The target is a DUF4286 family protein from a Betaproteobacteria bacterium. Its site combines a helix, a stretch of beta strand and several neighboring loops.

Target sequence: MKEPKFFLVVRFWIAPGGAQQVMKWLEGGHIQEVMRQPGFISVRRLKLPEEDATGGWSAHCMLYGIESRAHYEQYLANQQLHAKFSKEREPFATKLRIERFAGEVDFSL

The starting binder is an antibody Fv: VH: QVQLQQSDAELVKPGASVKISCKASGYTFNNVYIHWVKQKPEQGLEWIGYIQLEDGLTKYNEKFKGKATLTADKSSSTAYMQLNSLTSEDSAVYFCKMVFKEYWGQGTTLTVSS VL: DIVMTQSQKFMSTSLGNRVSVTCKASQNIDVSLAWFQQKPGQSPKTLIYSASSRHSGVPDRFTGSGSGTDFTLTINNVQSEDLAEYFCQQYEDTSLTFGGGTKLEIK

In silico complex, binder last:
Amino acid sequence: MKEPKFFLVVRFWIAPGGAQQVMKWLEGGHIQEVMRQPGFISVRRLKLPEEDATGGWSAHCMLYGIESRAHYEQYLANQQLHAKFSKEREPFATKLRIERFAGEVDFSL
Amino acid sequence: QVQLQQSDAELVKPGASVKISCKASGYTFNNVYIHWVKQKPEQGLEWIGYIQLEDGLTKYNEKFKGKATLTADKSSSTAYMQLNSLTSEDSAVYFCKMVFKEYWGQGTTLTVSS
Amino acid sequence: DIVMTQSQKFMSTSLGNRVSVTCKASQNIDVSLAWFQQKPGQSPKTLIYSASSRHSGVPDRFTGSGSGTDFTLTINNVQSEDLAEYFCQQYEDTSLTFGGGTKLEIK
């Protein structure tokens, strides 16, 4: 199995009472569609500690392992895909907040 | 701290247009939604619509379609609301706000007077 | 649209008393409810979000409760600075709606 050389990190927060809806959307197709994109090879979802939660909103993190920076840039450039995802998130506009960052792997054991 | 800073009060004539701004700062989220709300002194609060700052996606209250146009400049984190064909019924205080942690702008007073 | 109803438009009380402002939703909104305080000539100030979470800097004497359709803002030990109008807002739907407001008068 290939080792990822690049990671996309998606921090997200869910309003109280919104977890079932958001998780159903994530697990019921969204994560799978992201993982079908060229160069996406692993995914982990973390439930973050309560101290990372804010205002009663639960805190979570997706870790997407990607083969290379070039694959990540290809993913970012896919405007049609991101427009589709943005539309799908519209029902969660008041219940979901997202912070994204990414980086290249510079050390591995 | 999240801050929502709105543009100054406007005095305009009927039939004109106005563009009100809301500059957002102190947040780290990518999917920031700026909601717009109308308040008249003896009437309640009315939701106008929202715009998502990252992708420009909008949703409008049907009552305000054709009256309000929401736009954004993501490089400056600023949302705009343009109000067209102004009448005295458009005289109000207009707020921008976020739902996450419920932050409000200071309000922009619009007076439409002949 | 989700209709938010505040059945009491006016309330009068004395310093130190406990008052409750009620808000009813036309359908289940779980805990997606916020409370605001607004004084004349000012923007709304957020008191409570997620039905019961106090916003930063809000005194402990303000508490929110309820879920589903029936919500209550309780003000314990009412102070003179609590003279204001109180609104509820739902955000279960992405189209926000507001209660009609409750004006609190202090004698």

Numbering runs sequentially along each chain, and residues not marked VH or VL belong to the target. Every structure here, and every rise, fall or lack of change in affinity, is computed rather than measured. Each design is built on the incumbent, the best so far, and compared with it.

What does VL D93E do in CDR-L3? Predicted affinity stays about the same. Aspartate and glutamate both only graze Thr94, so lengthening the side chain appears to offer nothing new. The starting design remains the incumbent.

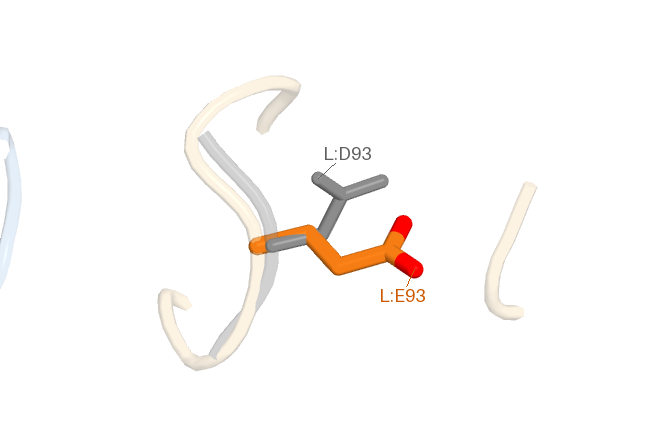
VL D93E, with the old side chain gray and the new one orange; target residues, blue in these close-ups, are too distant to be drawn here. Here and below, any dashes link polar atoms that lie close in one sampled model; only those that persist from model to model count as bonds in the text.

How does VH E54Q fare in CDR-H2? Predicted affinity is essentially unchanged. VH Glu54 forms a salt bridge with Arg100, whereas the neutral glutamine finds no lasting partner. The bridge seems to contribute little, perhaps because water competes for both charges.

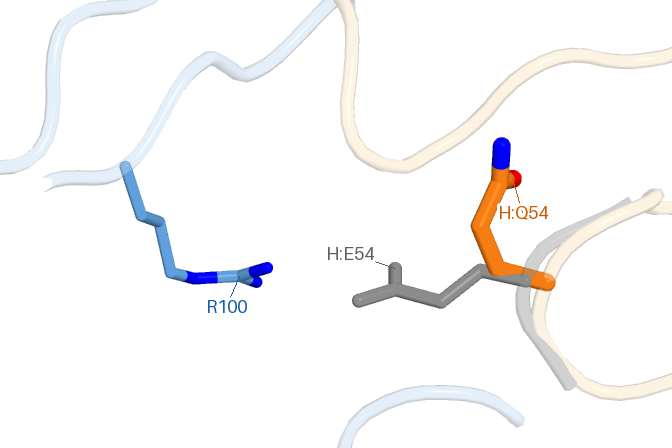
VH E54Q beside Arg100.

What happens with VH N31Q and VL Y49F? Predicted affinity decreases. In the incumbent, VH Asn31 hydrogen-bonds to the backbone of Leu96 and Ile98, and the framework residue VL Tyr49 rests against Gly55. The new complex cannot be modelled with confidence. A longer amide may miss those backbone groups, but the loss of the tyrosine hydroxyl cannot be excluded as a cause.

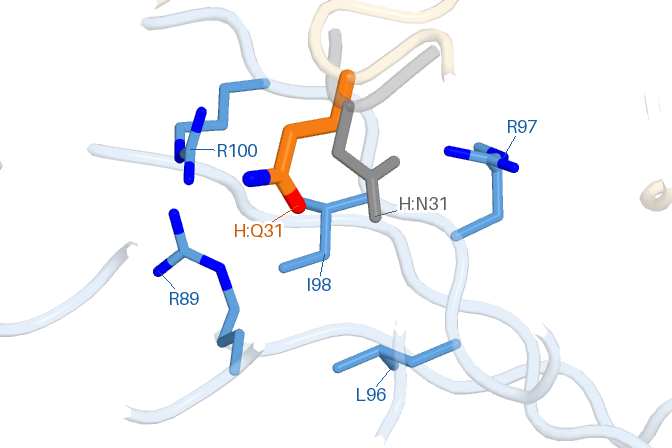
VH N31Q with Leu96, Arg97, Ile98 and nearby target residues.

What is the effect of VL D30L in CDR-L1? There is no appreciable change in predicted affinity. The aspartate brushes Pro16 and Gly17, and the leucine settles against Gly17. A glycine offers little surface to bury, which may be why the closer contact brings no benefit.

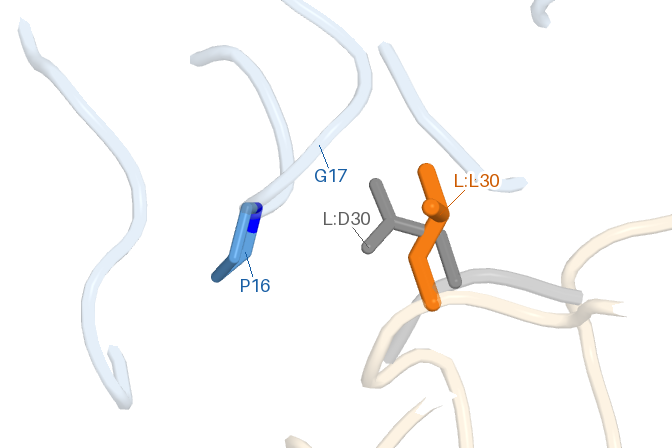
VL D30L near Pro16 and Gly17.

What follows from combining VH N30G and VH E54G? Predicted affinity holds steady. VH Asn30 pairs backbone to backbone with Ile98 and hydrogen-bonds to the Arg100 backbone; glycine only skims that strand. The salt bridge from VH Glu54 disappears, and VH Phe29 leaves Trp13 and Arg97. However, VH Asn31 takes over the backbone pairing and VH Phe100 reaches Trp13, which may compensate.

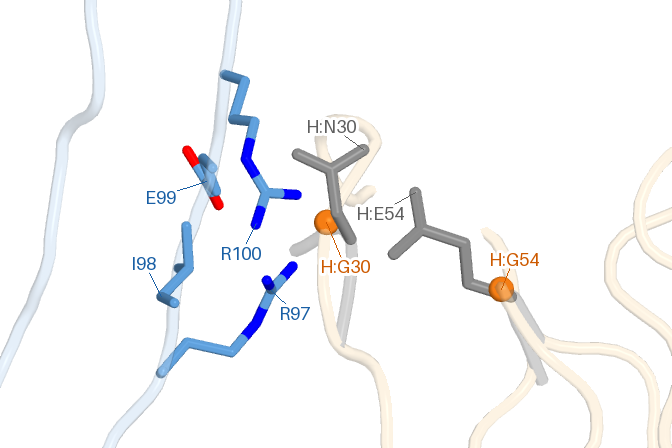
VH N30G and VH E54G with the target strand from Arg97 to Arg100.

How do VH L57Q and VL L96R affect the complex? Predicted affinity decreases sharply. Beforehand, VH Leu57 lies against Ser86 and Glu90 on the helix, and VL Leu96 has marginal contact with Thr94. No reliable binding arrangement emerges afterward. Trading these leucines for polar or charged residues may disturb packing, though neither mutation can be blamed individually.

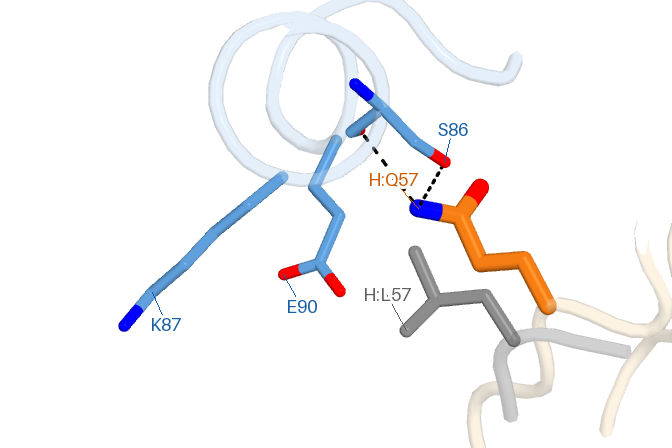
VH L57Q with Ser86, Lys87 and Glu90.

What comes of VH V99T with VL S50M? The pair leaves predicted affinity about level. In CDR-H3, the threonine exchanges valine's contact with Thr94 for a hydrogen bond to Arg97. In CDR-L2, the methionine keeps serine's contact with Pro16 and extends to Gly55 and Trp57. The added contacts bring no net gain, so the starting design is still the incumbent.

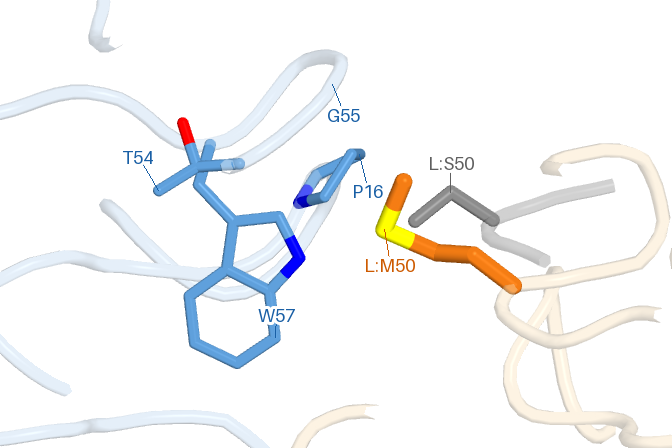
VL S50M among Pro16, Thr54, Gly55 and Trp57.

What does VL Y91S do in CDR-L3? Predicted affinity increases greatly, and this design becomes the incumbent. Serine, like tyrosine, lies against Thr94 and hydrogen-bonds to it through the backbone. Elsewhere, VH Thr28 loses its hydrogen bond to Glu99, and VH Phe29 leaves Trp13. These contacts do not explain the gain, although removing a bulky ring may relieve crowding.

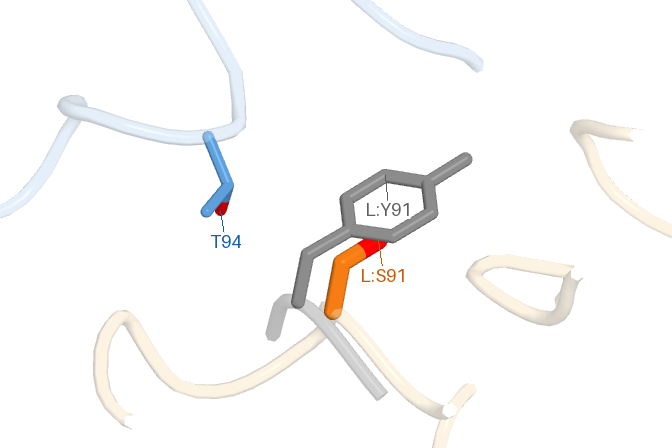
VL Y91S next to Thr94.

How does the pairing of VH N30I and VL Y49Q turn out? It increases predicted affinity, and both mutations are carried forward. VH Ile30 keeps the backbone pairing with Ile98 and replaces asparagine's hydrogen bonds to Arg100 with packing against both residues. A beta-branched, nonpolar side chain plausibly suits this strand. VL Gln49 meets Gly55 as tyrosine does. VH Thr28 recovers its bond to Glu99, and VH Phe29 contacts Trp13 and Glu99. The credit belongs to the pair.

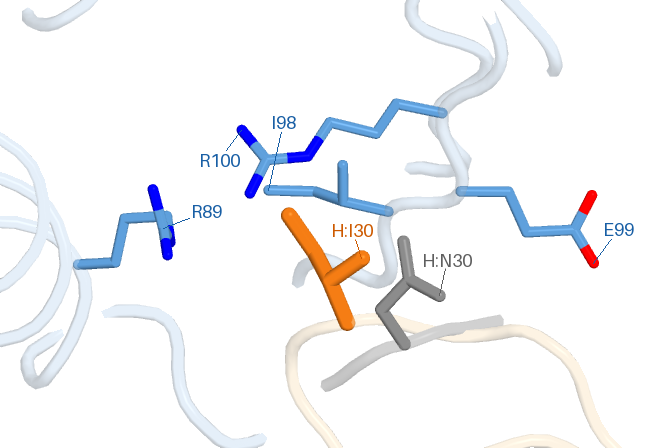
VH N30I with Arg89, Ile98, Glu99 and Arg100.

What about VH T28D together with VL Q49P? Predicted affinity decreases, so the incumbent stands. VH Thr28 hydrogen-bonds to Glu99, whereas aspartate puts a negative charge beside that acid, a likely source of repulsion. VL Pro49 still meets Gly55, but VL Ser53 no longer does, and VH Tyr50 loses its packing against Glu90. Proline's backbone constraint could also contribute.

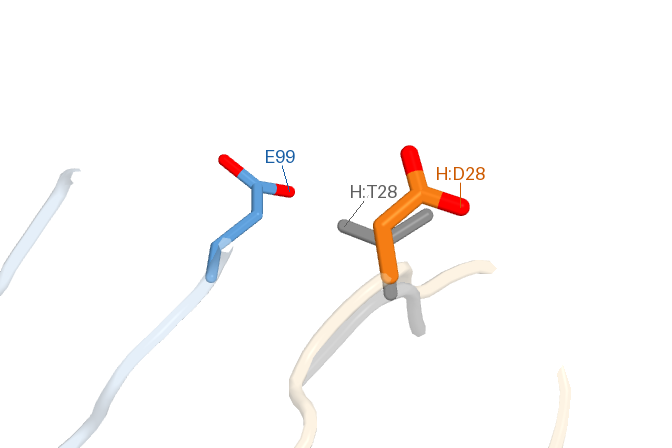
VH T28D beside Glu99.

What results from VH I30Y and VL T94F? Predicted affinity decreases steeply. VH Tyr30 keeps isoleucine's contacts with Ile98 and Arg100. VL Thr94 sits against Pro91 and Ala93, but phenylalanine makes only glancing contacts in that region. Although VL Asp93 gains a backbone hydrogen bond to Thr94, both VH Tyr33 and VH Tyr50 lose their bonds to Glu90. The added bulk may shift the binder away from the helix.

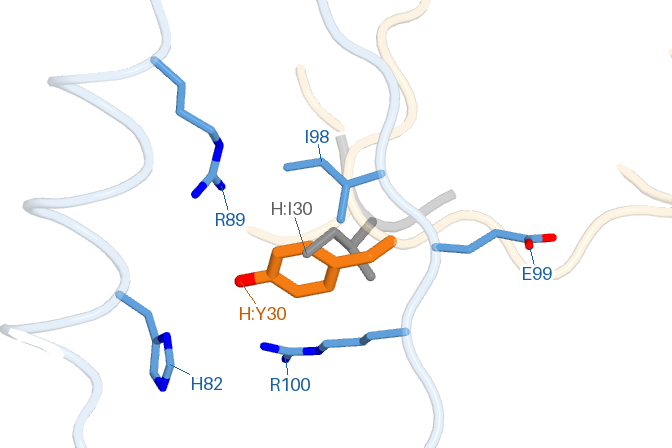
VH I30Y with Ile98, Glu99, Arg100 and the nearby His82 and Arg89.

How does CDR-H1 respond to VH N31P and VH Y33F? The decrease in predicted affinity is large. Proline still touches Ile98 but cannot supply asparagine's hydrogen bonds to the Leu96 and Ile98 backbone. Phenylalanine lacks the hydroxyl that bonds to Glu90, and it contacts Arg89 in place of Arg97. VH Thr28 also leaves Glu99. New contacts, including a salt bridge from VH Glu54 to Arg89, apparently fail to offset these losses.

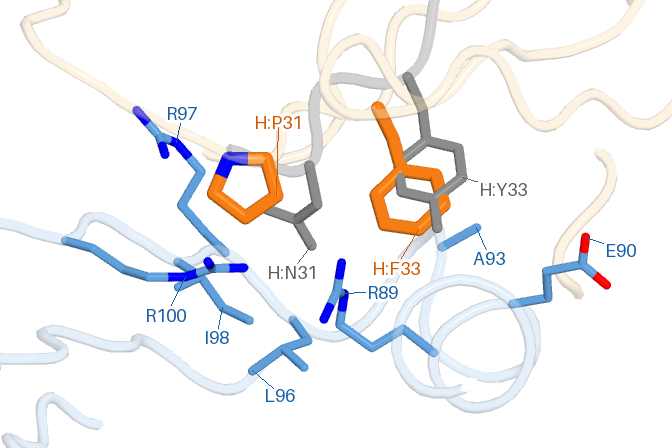
VH N31P and VH Y33F with Arg89, Glu90, Ala93 and the Leu96 to Ile98 stretch.

Where do VH T28R and VL Q49E lead? Predicted affinity increases, making this design the incumbent. VH Arg28 gives up threonine's hydrogen bond but stays against Glu99. No salt bridge appears, though a positive charge near this acid may help, consistent with the decrease in the VH Asp28 design. VL Glu49 keeps glutamine's contact with Gly55. The two contributions cannot be separated.

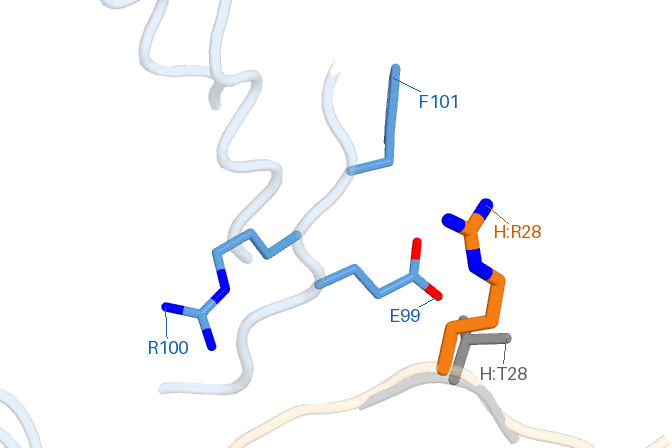
VH T28R with Glu99, Arg100 and Phe101.

What happens when VH Y33F is paired with VH L57F? Predicted affinity decreases. VH Phe33 retains Ala93 and Arg97 but loses tyrosine's hydrogen bond and packing with Glu90. VH Phe57 keeps leucine's contact with Glu90 but not Ser86, and VH Asp55 now sits near the like charge of Glu90. A poorer fit along the helix seems to outweigh new polar contacts with Arg89 and Lys95.

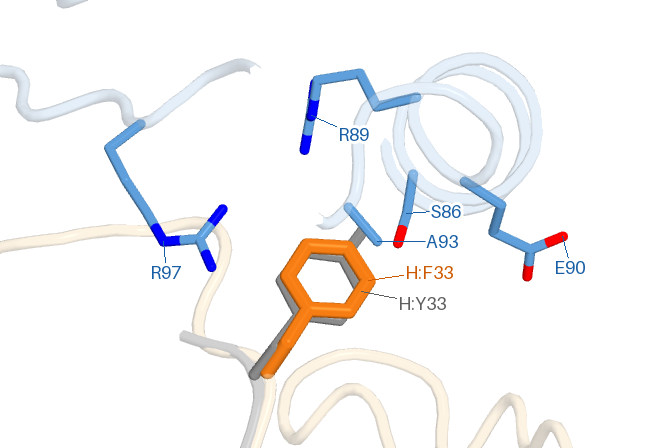
VH Y33F with Ser86, Arg89, Glu90, Ala93 and Arg97.

What is the outcome of VH I30N with VH Q52N? There is a large decrease in predicted affinity. The restored VH Asn30 keeps the backbone pairing and bonds to the Arg100 backbone, but lacks isoleucine's packing. Shortening VH Gln52 removes its hydrogen bond to Ser86. VH Arg28 leaves Glu99 and VH Tyr33 leaves Glu90, suggesting a looser hold on both strand and helix, even though VH Glu54 again forms a salt bridge with Arg100.

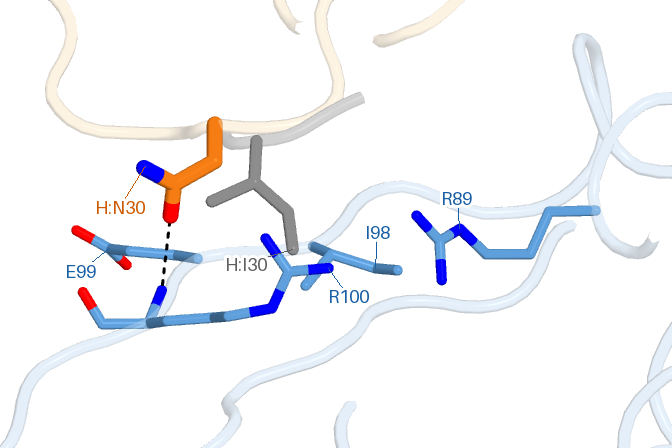
VH I30N with Arg89, Ile98, Glu99 and Arg100.

How do VH F100V and VL T94Q compare with the incumbent? They decrease predicted affinity substantially. VH Phe100 spans Trp13, Thr54, Trp57 and Arg97. Valine loses Trp13 and Thr54, although it gains Thr94 and a backbone hydrogen bond to Arg97, and VH Lys101 moves close to that positively charged arginine. VL Gln94 exchanges threonine's contact with Ala93 for Pro91 and Glu90, bonding to the latter's backbone. Lost aromatic packing and charge repulsion are plausible causes, but neither mutation is tested alone.

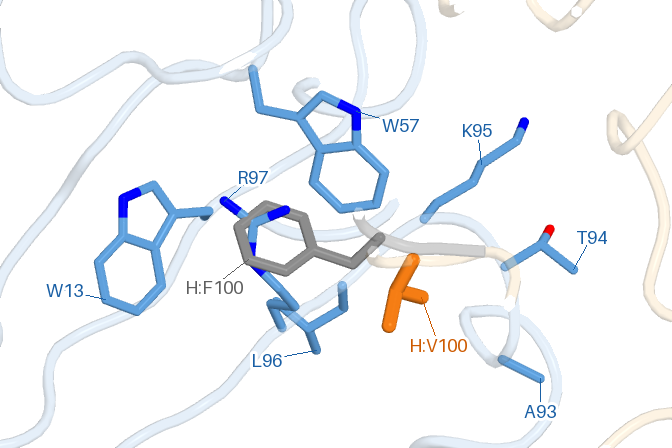
VH F100V with Trp13, Trp57, Thr94, Arg97 and their neighbors.

What do VH F29M and VL S50F do? Predicted affinity decreases by a wide margin. VH Met29 contacts Arg97 instead of phenylalanine's partner, Glu99. VL Phe50 spreads beyond Pro16 to Ala15, Gly55, Gly56 and Trp57, but loses serine's hydrogen bond to the Gly55 backbone. VL Ser53 also loses its bond to the Gly56 backbone. Methionine is tolerated at VL position 50 in an earlier pair, so any penalty here may reflect the rigid ring more than size alone.

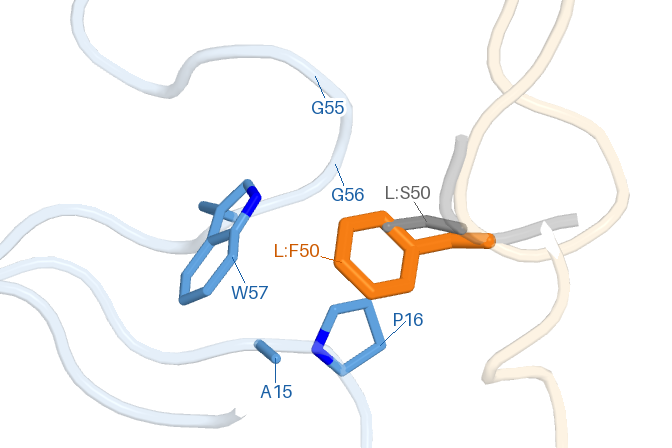
VL S50F with Ala15, Pro16, Gly55, Gly56 and Trp57.

The best design overall is the incumbent carrying VH T28R, VH N30I, VL Y49E and VL Y91S. Its interface is modelled with confidence, and its predicted affinity is far above that of the starting design.

Its sequence is: VH: QVQLQQSDAELVKPGASVKISCKASGYRFINVYIHWVKQKPEQGLEWIGYIQLEDGLTKYNEKFKGKATLTADKSSSTAYMQLNSLTSEDSAVYFCKMVFKEYWGQGTTLTVSS VL: DIVMTQSQKFMSTSLGNRVSVTCKASQNIDVSLAWFQQKPGQSPKTLIESASSRHSGVPDRFTGSGSGTDFTLTINNVQSEDLAEYFCQQSEDTSLTFGGGTKLEIK

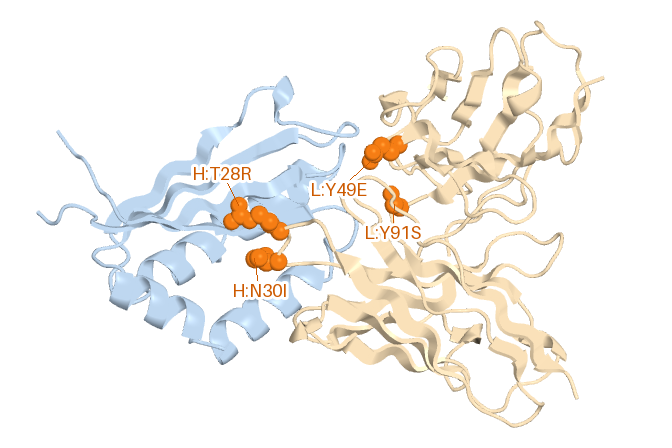
The final complex, with the target pale blue, the binder pale orange and side chains that differ from the start shown as orange spheres.

For this target, the predictions favor a CDR-H1 that pairs with the Leu96 to Arg100 strand. VH Asn31 supplies a short amide for backbone hydrogen bonds, VH Ile30 adds nonpolar packing, and VH Arg28 and VH Phe29 lie against Glu99. Along the helix, the favored arrangement has the hydroxyls of VH Tyr33 and VH Tyr50 on Glu90, VH Gln52 and VH Asp55 bonding to Ser86, and VH Leu57 covering both residues. The aromatic VH Phe100 lies against Trp13 and Trp57.

In VL, the clearest preference, and the only gain traced to a single mutation, is for serine over tyrosine at position 91, facing Thr94. The best design also has polar VL Glu49, VL Ser50 and VL Ser53 along the loop at Gly55, and a compact VL Thr94 beside Ala93.

The predictions argue against an acid at VH position 28, replacing VH Asn31 or VH Leu57, removing the VH Tyr33 hydroxyl, shrinking VH Gln52 or VH Phe100, and placing phenylalanine at VL position 50 or 94. Each of these cautions rests on paired mutations and is therefore tentative. The salt bridge to Arg100 appears dispensable, and additional contacts do not by themselves increase predicted affinity.